Fitting a nanobody to a DUF2314 protein

The surface this nanobody covers is built from helices, strands and loops, with many nonpolar side chains and a few charged ones. It belongs to a DUF2314 domain-containing protein from Sphingomonadales. Every structure and outcome here is a computational prediction, and nothing has been measured.

Target: MHAAIVAAKRSLPVFFGHATSPGPGESNFIVKYDVVPEDKTEFVWAEVISHRGDVTIARILNTPADRRFKLGDQVTIRDAQIIDWGYFRDGKMQGGTTMRVLIGRMELAEARKMLNRLGW

Starting nanobody: QVQLQESGGGLVQAGGSLRLSCAASAALDWRYVTGWYRQAPGKERAAAAAANSGGITVAADSVKGRFTISRDNAKNTVYLQMNSLKPEDTAVYYCAALDILEEEPDYWGQGTQVTVSS

The predicted pose of the binder on its target:
């Protein structure tokens, strides 16, 4: 998991190059971020609305445990909070390095095989 | 919360075709991988076919070339077109949706019986 986070953080500039100027067939630019880095660690996914400098405006895609936030909230995210990213190109997931680690831990082997064959 | 309801099962002769439908109670957008699983008598549940929102599809080797999965996002419905059916395709067929952003993401239908007679 830690190596996947390091790889994702290093490649953030490439991801934001795509997110701010999408190429043909590219869509659904998402980041996984630390919701309240100073309080307790919880990560959720959010879909990118805009990015400038080290600031991302995004919409939350998971229900957070922290009651200050809810599914669908628009939030401000700093680059340092981001631990993973992903987007689709022609129907295939790009990035998602922490997502791939979690898929490898799934107990249903058939689900893992199908996700691997879909390009995850 | 997504609810899934299968339909289209039944009895069919070997070599015949059936089309299964899976109606979802909410939109199955880009974050869902949808699929069909089957459980034959005395066997474990196995994946038959799956699709993502981008139109990429996969099928198990045992049904490749015979089964085709598709999605109609306007109707929140997933289809399984089953052609050249064989007696070994006899099983309960389950529709499932996997939310790729959740750790415990699985939504399952109740199942529909497909029986292929020789």
């Amino acid at each position: 998991m830690h190596a996947a986070i390091v790889a994702a953080k290093r490649s953030l500039p490439v991801f934001f190059g795509h997110a701010t100027s999408p190429g043909p067939g590219e869509s659904n630019f998402i980041v996984k971020y630390d919701v309240v880095p100073e309080d307790k660690t919880e990560f959720v996914w959010a879909e990118v609305i805009s990015h400038r400098g080290d600031v991302t405006i995004a919409r939350i895609l998971n229900t957070p445990a922290d009651r200050r936030f809810k599914l669908g909230d628009q939030v401000t995210i700093r680059d340092a909070q981001i631990i993973d990213w992903g987007y689709f190109r022609d129907g295939k997931m790009q990035g998602g390095t922490t997502m791939r680690v979690l898929i490898g831990r799934m107990e249903l082997a058939e689900a893992r095989k199908m996700l691997n064959r879909l390009g995850w | 919360q997504v609810q899934l309801q299968e339909s289209g099962g039944g009895l069919v002769q070997a070599g015949g075709s059936l089309r299964l439908s899976c109606a979802a109670s909410a939109a199955l957008d880009w974050r869902y991988v949808t699929g069909w699983y089957r459980q034959a008598p005395g066997k474990e549940r196995a994946a038959a076919a799956a699709a993502n929102s981008g139109g990429i599809t996969v099928a198990a080797d045992s049904v490749k070339g015979r089964f085709t999965i598709s999605r109609d996002n306007a109707k929140n419905t997933v289809y399984l077109q089953m052609n050249s059916l064989k007696p070994e395709d006899t099983a309960v067929y389950y529709c499932a949706a996997l939310d790729i952003l959740e750790e415990e993401p699985d939504y399952w239908g109740q199942g529909t019986q497909v029986t292929v007679s020789s």

Numbering is sequential along each chain, not by an antibody scheme. Each round mutates the template, the best design so far, and is compared with it.

Q: The binder's Asp106, in CDR3, has no lasting contact with the target. What does D106V do?

A: The variant comes out ahead in the prediction and becomes the template. Val106 only grazes the target's Met106, but the binder's Leu98 now rests against that methionine, and its Tyr37 and Ala47 reach target Glu110. Removing a charge beside a nonpolar patch may let the surfaces settle together.

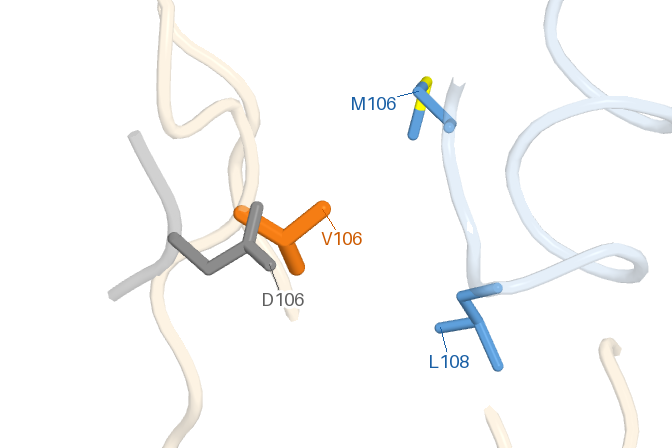
D106V near target Met106 and Leu108, with the old side chain gray, the new one orange and target residues blue. These views use one predicted model apiece and draw its polar contacts as dashes; the discussion ignores those that don't recur across predictions.

Q: In the binder's CDR1, Arg31 hydrogen-bonds to the backbone of target Leu61, and Val33 lies against Leu115. In CDR2, Gly54 brushes Gly91, while CDR3's Ile100 contacts Phe88, Met99 and Trp120. How does R31K/V33E/G54N/I100V fare?

A: It is far less likely to bind, by the model, and has no reliable placement. A glutamate facing leucine is a plausible cost, but the four mutations cannot be separated.

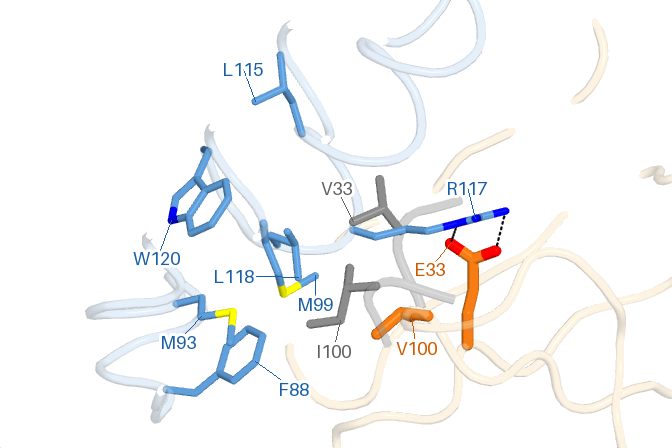
I100V and V33E among target residues including Phe88, Leu115 and Trp120.

Q: The binder's Glu104, in CDR3, makes no steady contact. What follows from E104V?

A: The prediction is about level, so the template stays. The valine finds no partner either.

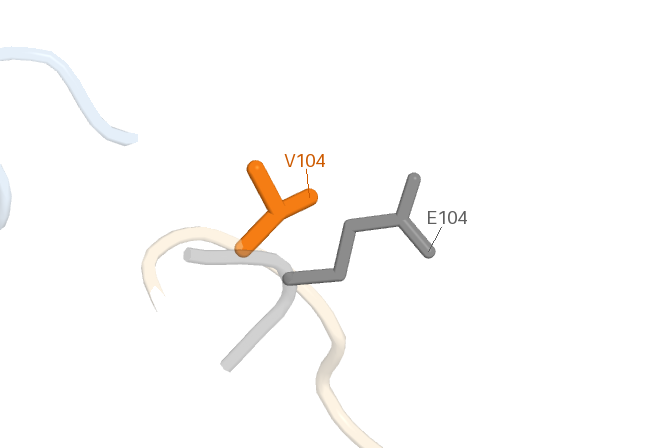
E104V, with no target residue close enough to draw.

Q: The binder's Val33 touches target Leu115, and its Leu98 touches Met106 and Leu115. Its Ala51 and Glu103 just graze Leu118 and Leu102, respectively. What about V33I/A51M/L98I/E103D?

A: This set is more likely to bind, by the model, and all four mutations carry forward. Ile33 adds target Trp120, Ile98 lies against Ile103 and Met106, and Asp103 forms a salt bridge with Lys32. Met51 still hardly reaches Leu118. Fuller packing and the charge pair may both help, though no mutation is tested alone.

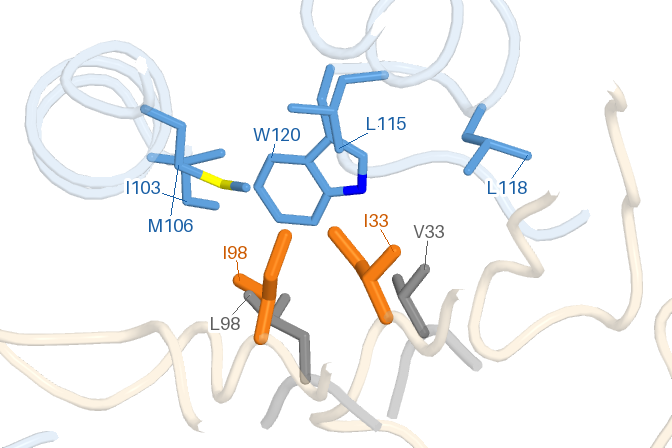
V33I and L98I with target Ile103, Met106, Leu115 and Trp120.

Q: The binder's Arg31 holds its hydrogen bond to the target's Leu61 backbone. What happens with R31L?

A: It falls far behind in the prediction, with no dependable pose. Leucine's side chain cannot donate a hydrogen bond, which suggests that arginine's long polar reach helps anchor CDR1.

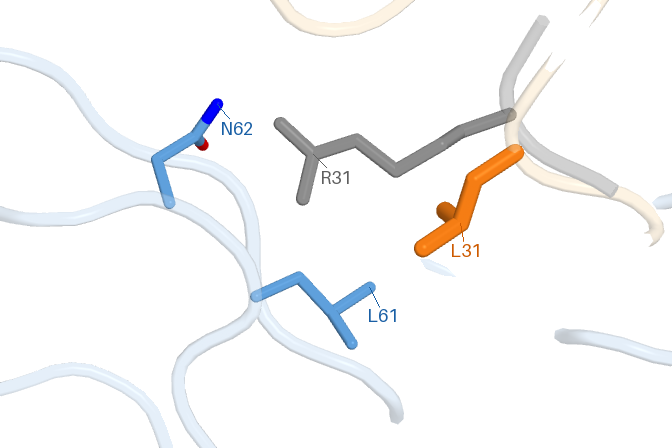
R31L beside target Leu61 and Asn62.

Q: In CDR2, the binder's Val58 contacts target Met114, Arg117 and Leu118, and Ala59 skims Met114. In CDR3, Ile98 meets Ile103 and Met106, while Leu101 meets Trp45 and Leu61 and bonds through its backbone to Asn62. Where does V58P/A59M/I98M/L101A land?

A: Far behind in the prediction, and the model cannot place it with confidence. Proline may distort the backbone and alanine may leave a gap, but neither cause is isolated.

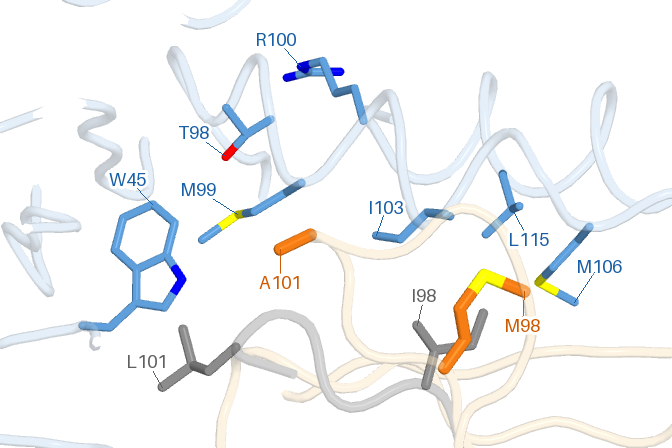
L101A and I98M, laid onto the template's pose, near target Trp45, Ile103 and Met106.

Q: The binder's Glu104 still lacks a partner, and Pro105 lightly touches target Leu102. What does E104V/P105T bring?

A: The pair comes out ahead in the prediction and enters the template. Val104 now nestles against target Leu102, Ile103 and Met106, while Thr105 has no steady contact. Losing proline may free the loop to present the valine. However, the template has also changed since E104V was tried alone, so the credit is uncertain.

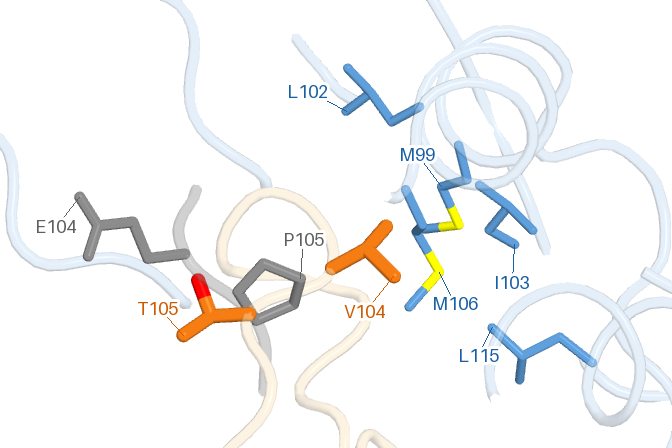
E104V/P105T near target Leu102, Ile103 and Met106, with the old binder laid onto the new pose.

Q: The binder's Asp103 now leans on target Leu102. How does D103L compare?

A: By the model, it is much less likely to bind. The leucine scarcely touches Leu102. An acidic residue may suit this spot because target Lys32 is nearby, although the earlier salt bridge is not seen in the present template.

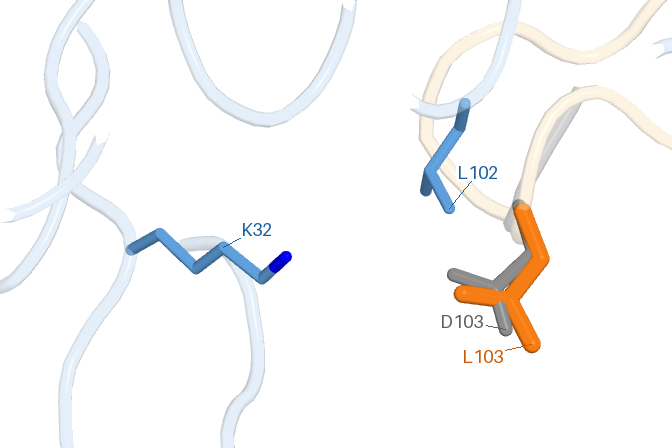
D103L with target Lys32 and Leu102.

Q: The binder's Leu101 sits against target Trp45 and Leu61, its backbone bonded to Asn62. What is the effect of L101F?

A: It comes out behind in the prediction. The ring keeps Trp45 and the backbone bond and reaches Ile30, Met93 and Met99, but leaves Leu61. The binder's Ile33 also loses Trp120. The extra bulk may shift the fit elsewhere.

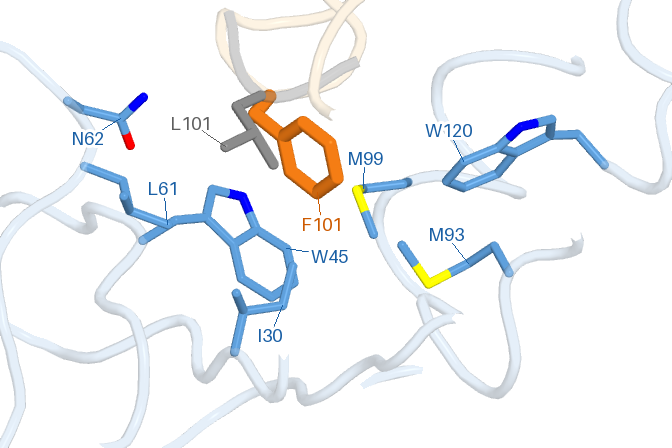
L101F among target Ile30, Trp45, Leu61, Met93 and Met99.

Q: The binder's Arg31 bonds to the target's Leu61 backbone, and Ile33 contacts Leu115 and Trp120. Its Thr57 grazes Leu118, and the backbone of Ala59 bonds to Arg117. What comes of R31F/I33W/T57I/A59D?

A: The prediction puts it far behind, without a trustworthy pose. Losing arginine could be enough, judging by R31L, and tryptophan may add crowding.

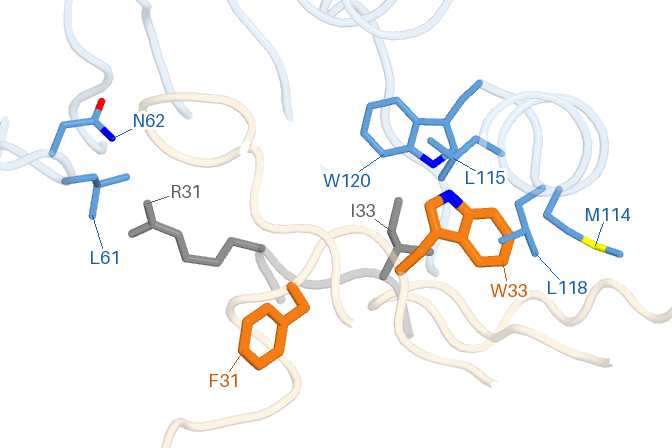
I33W and R31F, laid onto the template's pose, near target Leu61, Leu115 and Trp120.

Q: The binder's Ser53 brushes target Phe88, Val58 covers Met114, Arg117 and Leu118, Ile98 touches Leu115, and Leu101 meets Trp45, Leu61 and Asn62. And S53V/V58N/I98F/L101W?

A: This variant is far less likely to bind, by the model, which finds no convincing placement. Two larger rings and a polar replacement for valine could each disturb the packing.

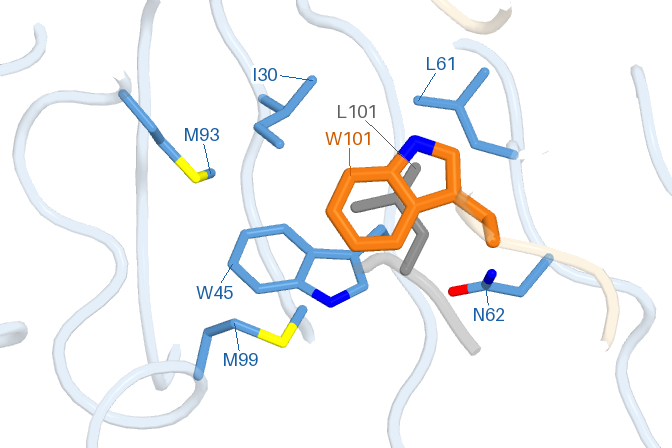
L101W near target Trp45, Leu61 and Met93.

Q: In CDR2, the binder's Ile56 rests on target Lys92 and Leu118. What does I56K do?

A: It roughly ties in the prediction and is not kept. Lysine retains Leu118 and hydrogen-bonds to the Arg117 backbone, while the binder's Asn52 loses its bond to Gly91. The gains and losses may cancel.

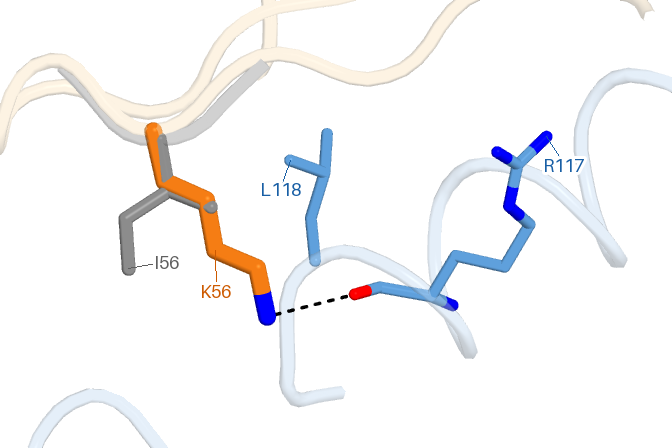
I56K with target Arg117 and Leu118, the old binder laid onto the new pose.

Q: The binder's Ser53 has only its faint contact with target Phe88. What about S53G?

A: The model rates it about as likely to bind, and the template stands. Glycine makes no steady contact, so the serine side chain probably contributes little.

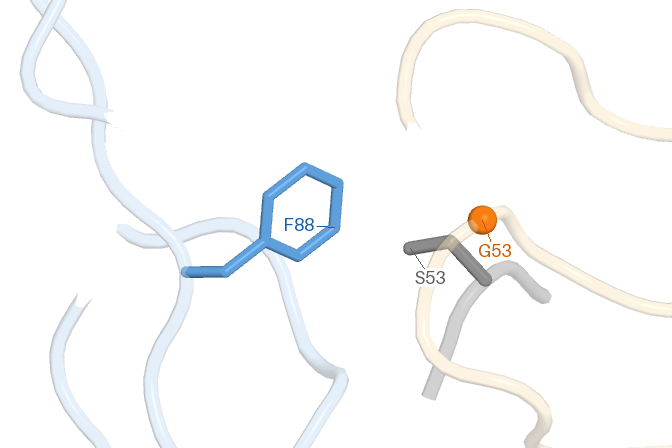
S53G beside target Phe88.

Q: The binder's Val104 lies against target Leu102, Ile103 and Met106. How does V104L fare?

A: The prediction hardly moves, and valine stays. Leucine touches the same three residues, suggesting that this patch accepts either size.

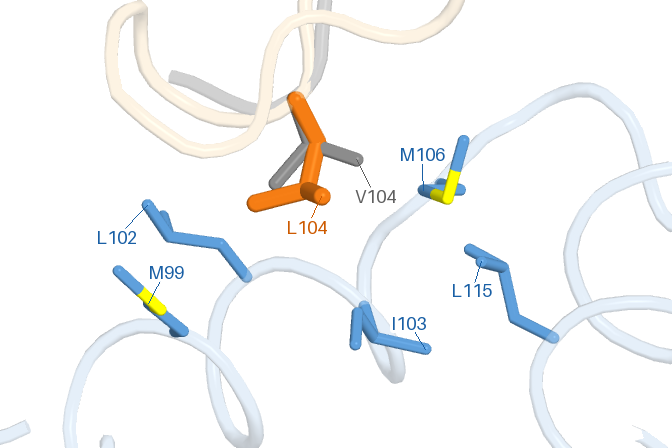
V104L with target Leu102, Ile103 and Met106.

Q: In CDR3, the binder's Glu102 hydrogen-bonds to target Asn62. What follows from E102I?

A: It comes out far behind in the prediction. Isoleucine only grazes Asn62, and the binder's Asp103 loses target Leu102. The hydrogen bond probably helps hold this stretch of loop in place.

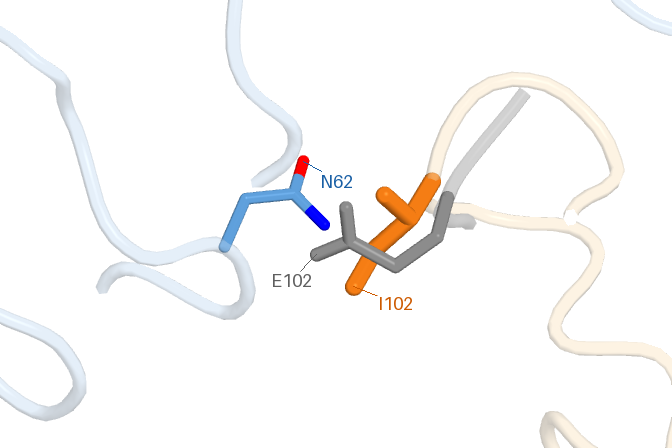
E102I beside target Asn62.

Q: The binder's Met51 and Gly54 skim target Leu118 and Gly91, respectively. Its Ile100 touches Trp120, and Leu101 meets Trp45, Leu61 and Asn62. What does M51F/G54S/I100V/L101W give?

A: A design much less likely to bind, by the model, with no settled pose. Crowding at position 101 would fit the L101F result, but the other mutations may share the blame.

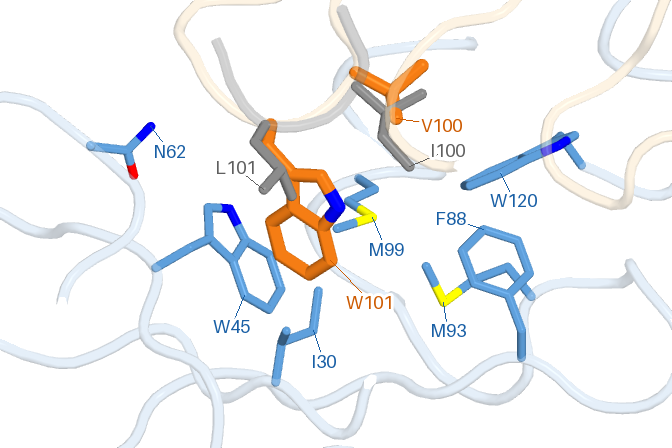
L101W and I100V, laid onto the template's pose, near target Trp45, Phe88 and Trp120.

The best design carries V33I/A51M/L98I/E103D/E104V/P105T/D106V. It comes out far ahead of the start in the prediction, with a confidently modelled interface.

Final nanobody: QVQLQESGGGLVQAGGSLRLSCAASAALDWRYITGWYRQAPGKERAAAAAMNSGGITVAADSVKGRFTISRDNAKNTVYLQMNSLKPEDTAVYYCAAIDILEDVTVYWGQGTQVTVSS

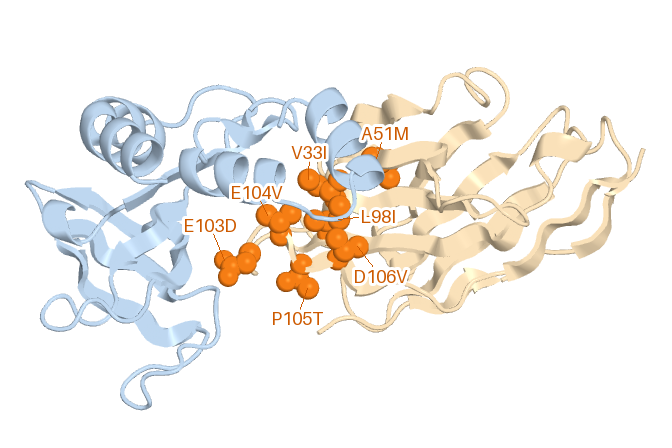
The final complex, with the target pale blue, the binder pale orange and side chains that differ from the start as orange spheres.

The predictions favor medium-sized nonpolar side chains over the target's helices. Binder Ile33, Ile98 and Ile100 cover Leu115 and Trp120, Val58 covers Met114 and Leu118, and valine or leucine at 104 meets Leu102, Ile103 and Met106. Valine is preferred to aspartate at binder position 106. On the strands and loops, binder Trp30 lies against Ile30, Leu61 and Phe88, though it was never varied, and Leu101 fits against Trp45 and Leu61.

The model also favors polar side chains at three binder positions: Arg31 for the Leu61 backbone, Glu102 for Asn62, and Asp103 near Lys32. Positions 53 and 56 appear more forgiving. The changes to avoid, by these predictions, are nonpolar replacements at 31, 102 or 103 and an aromatic ring at 101.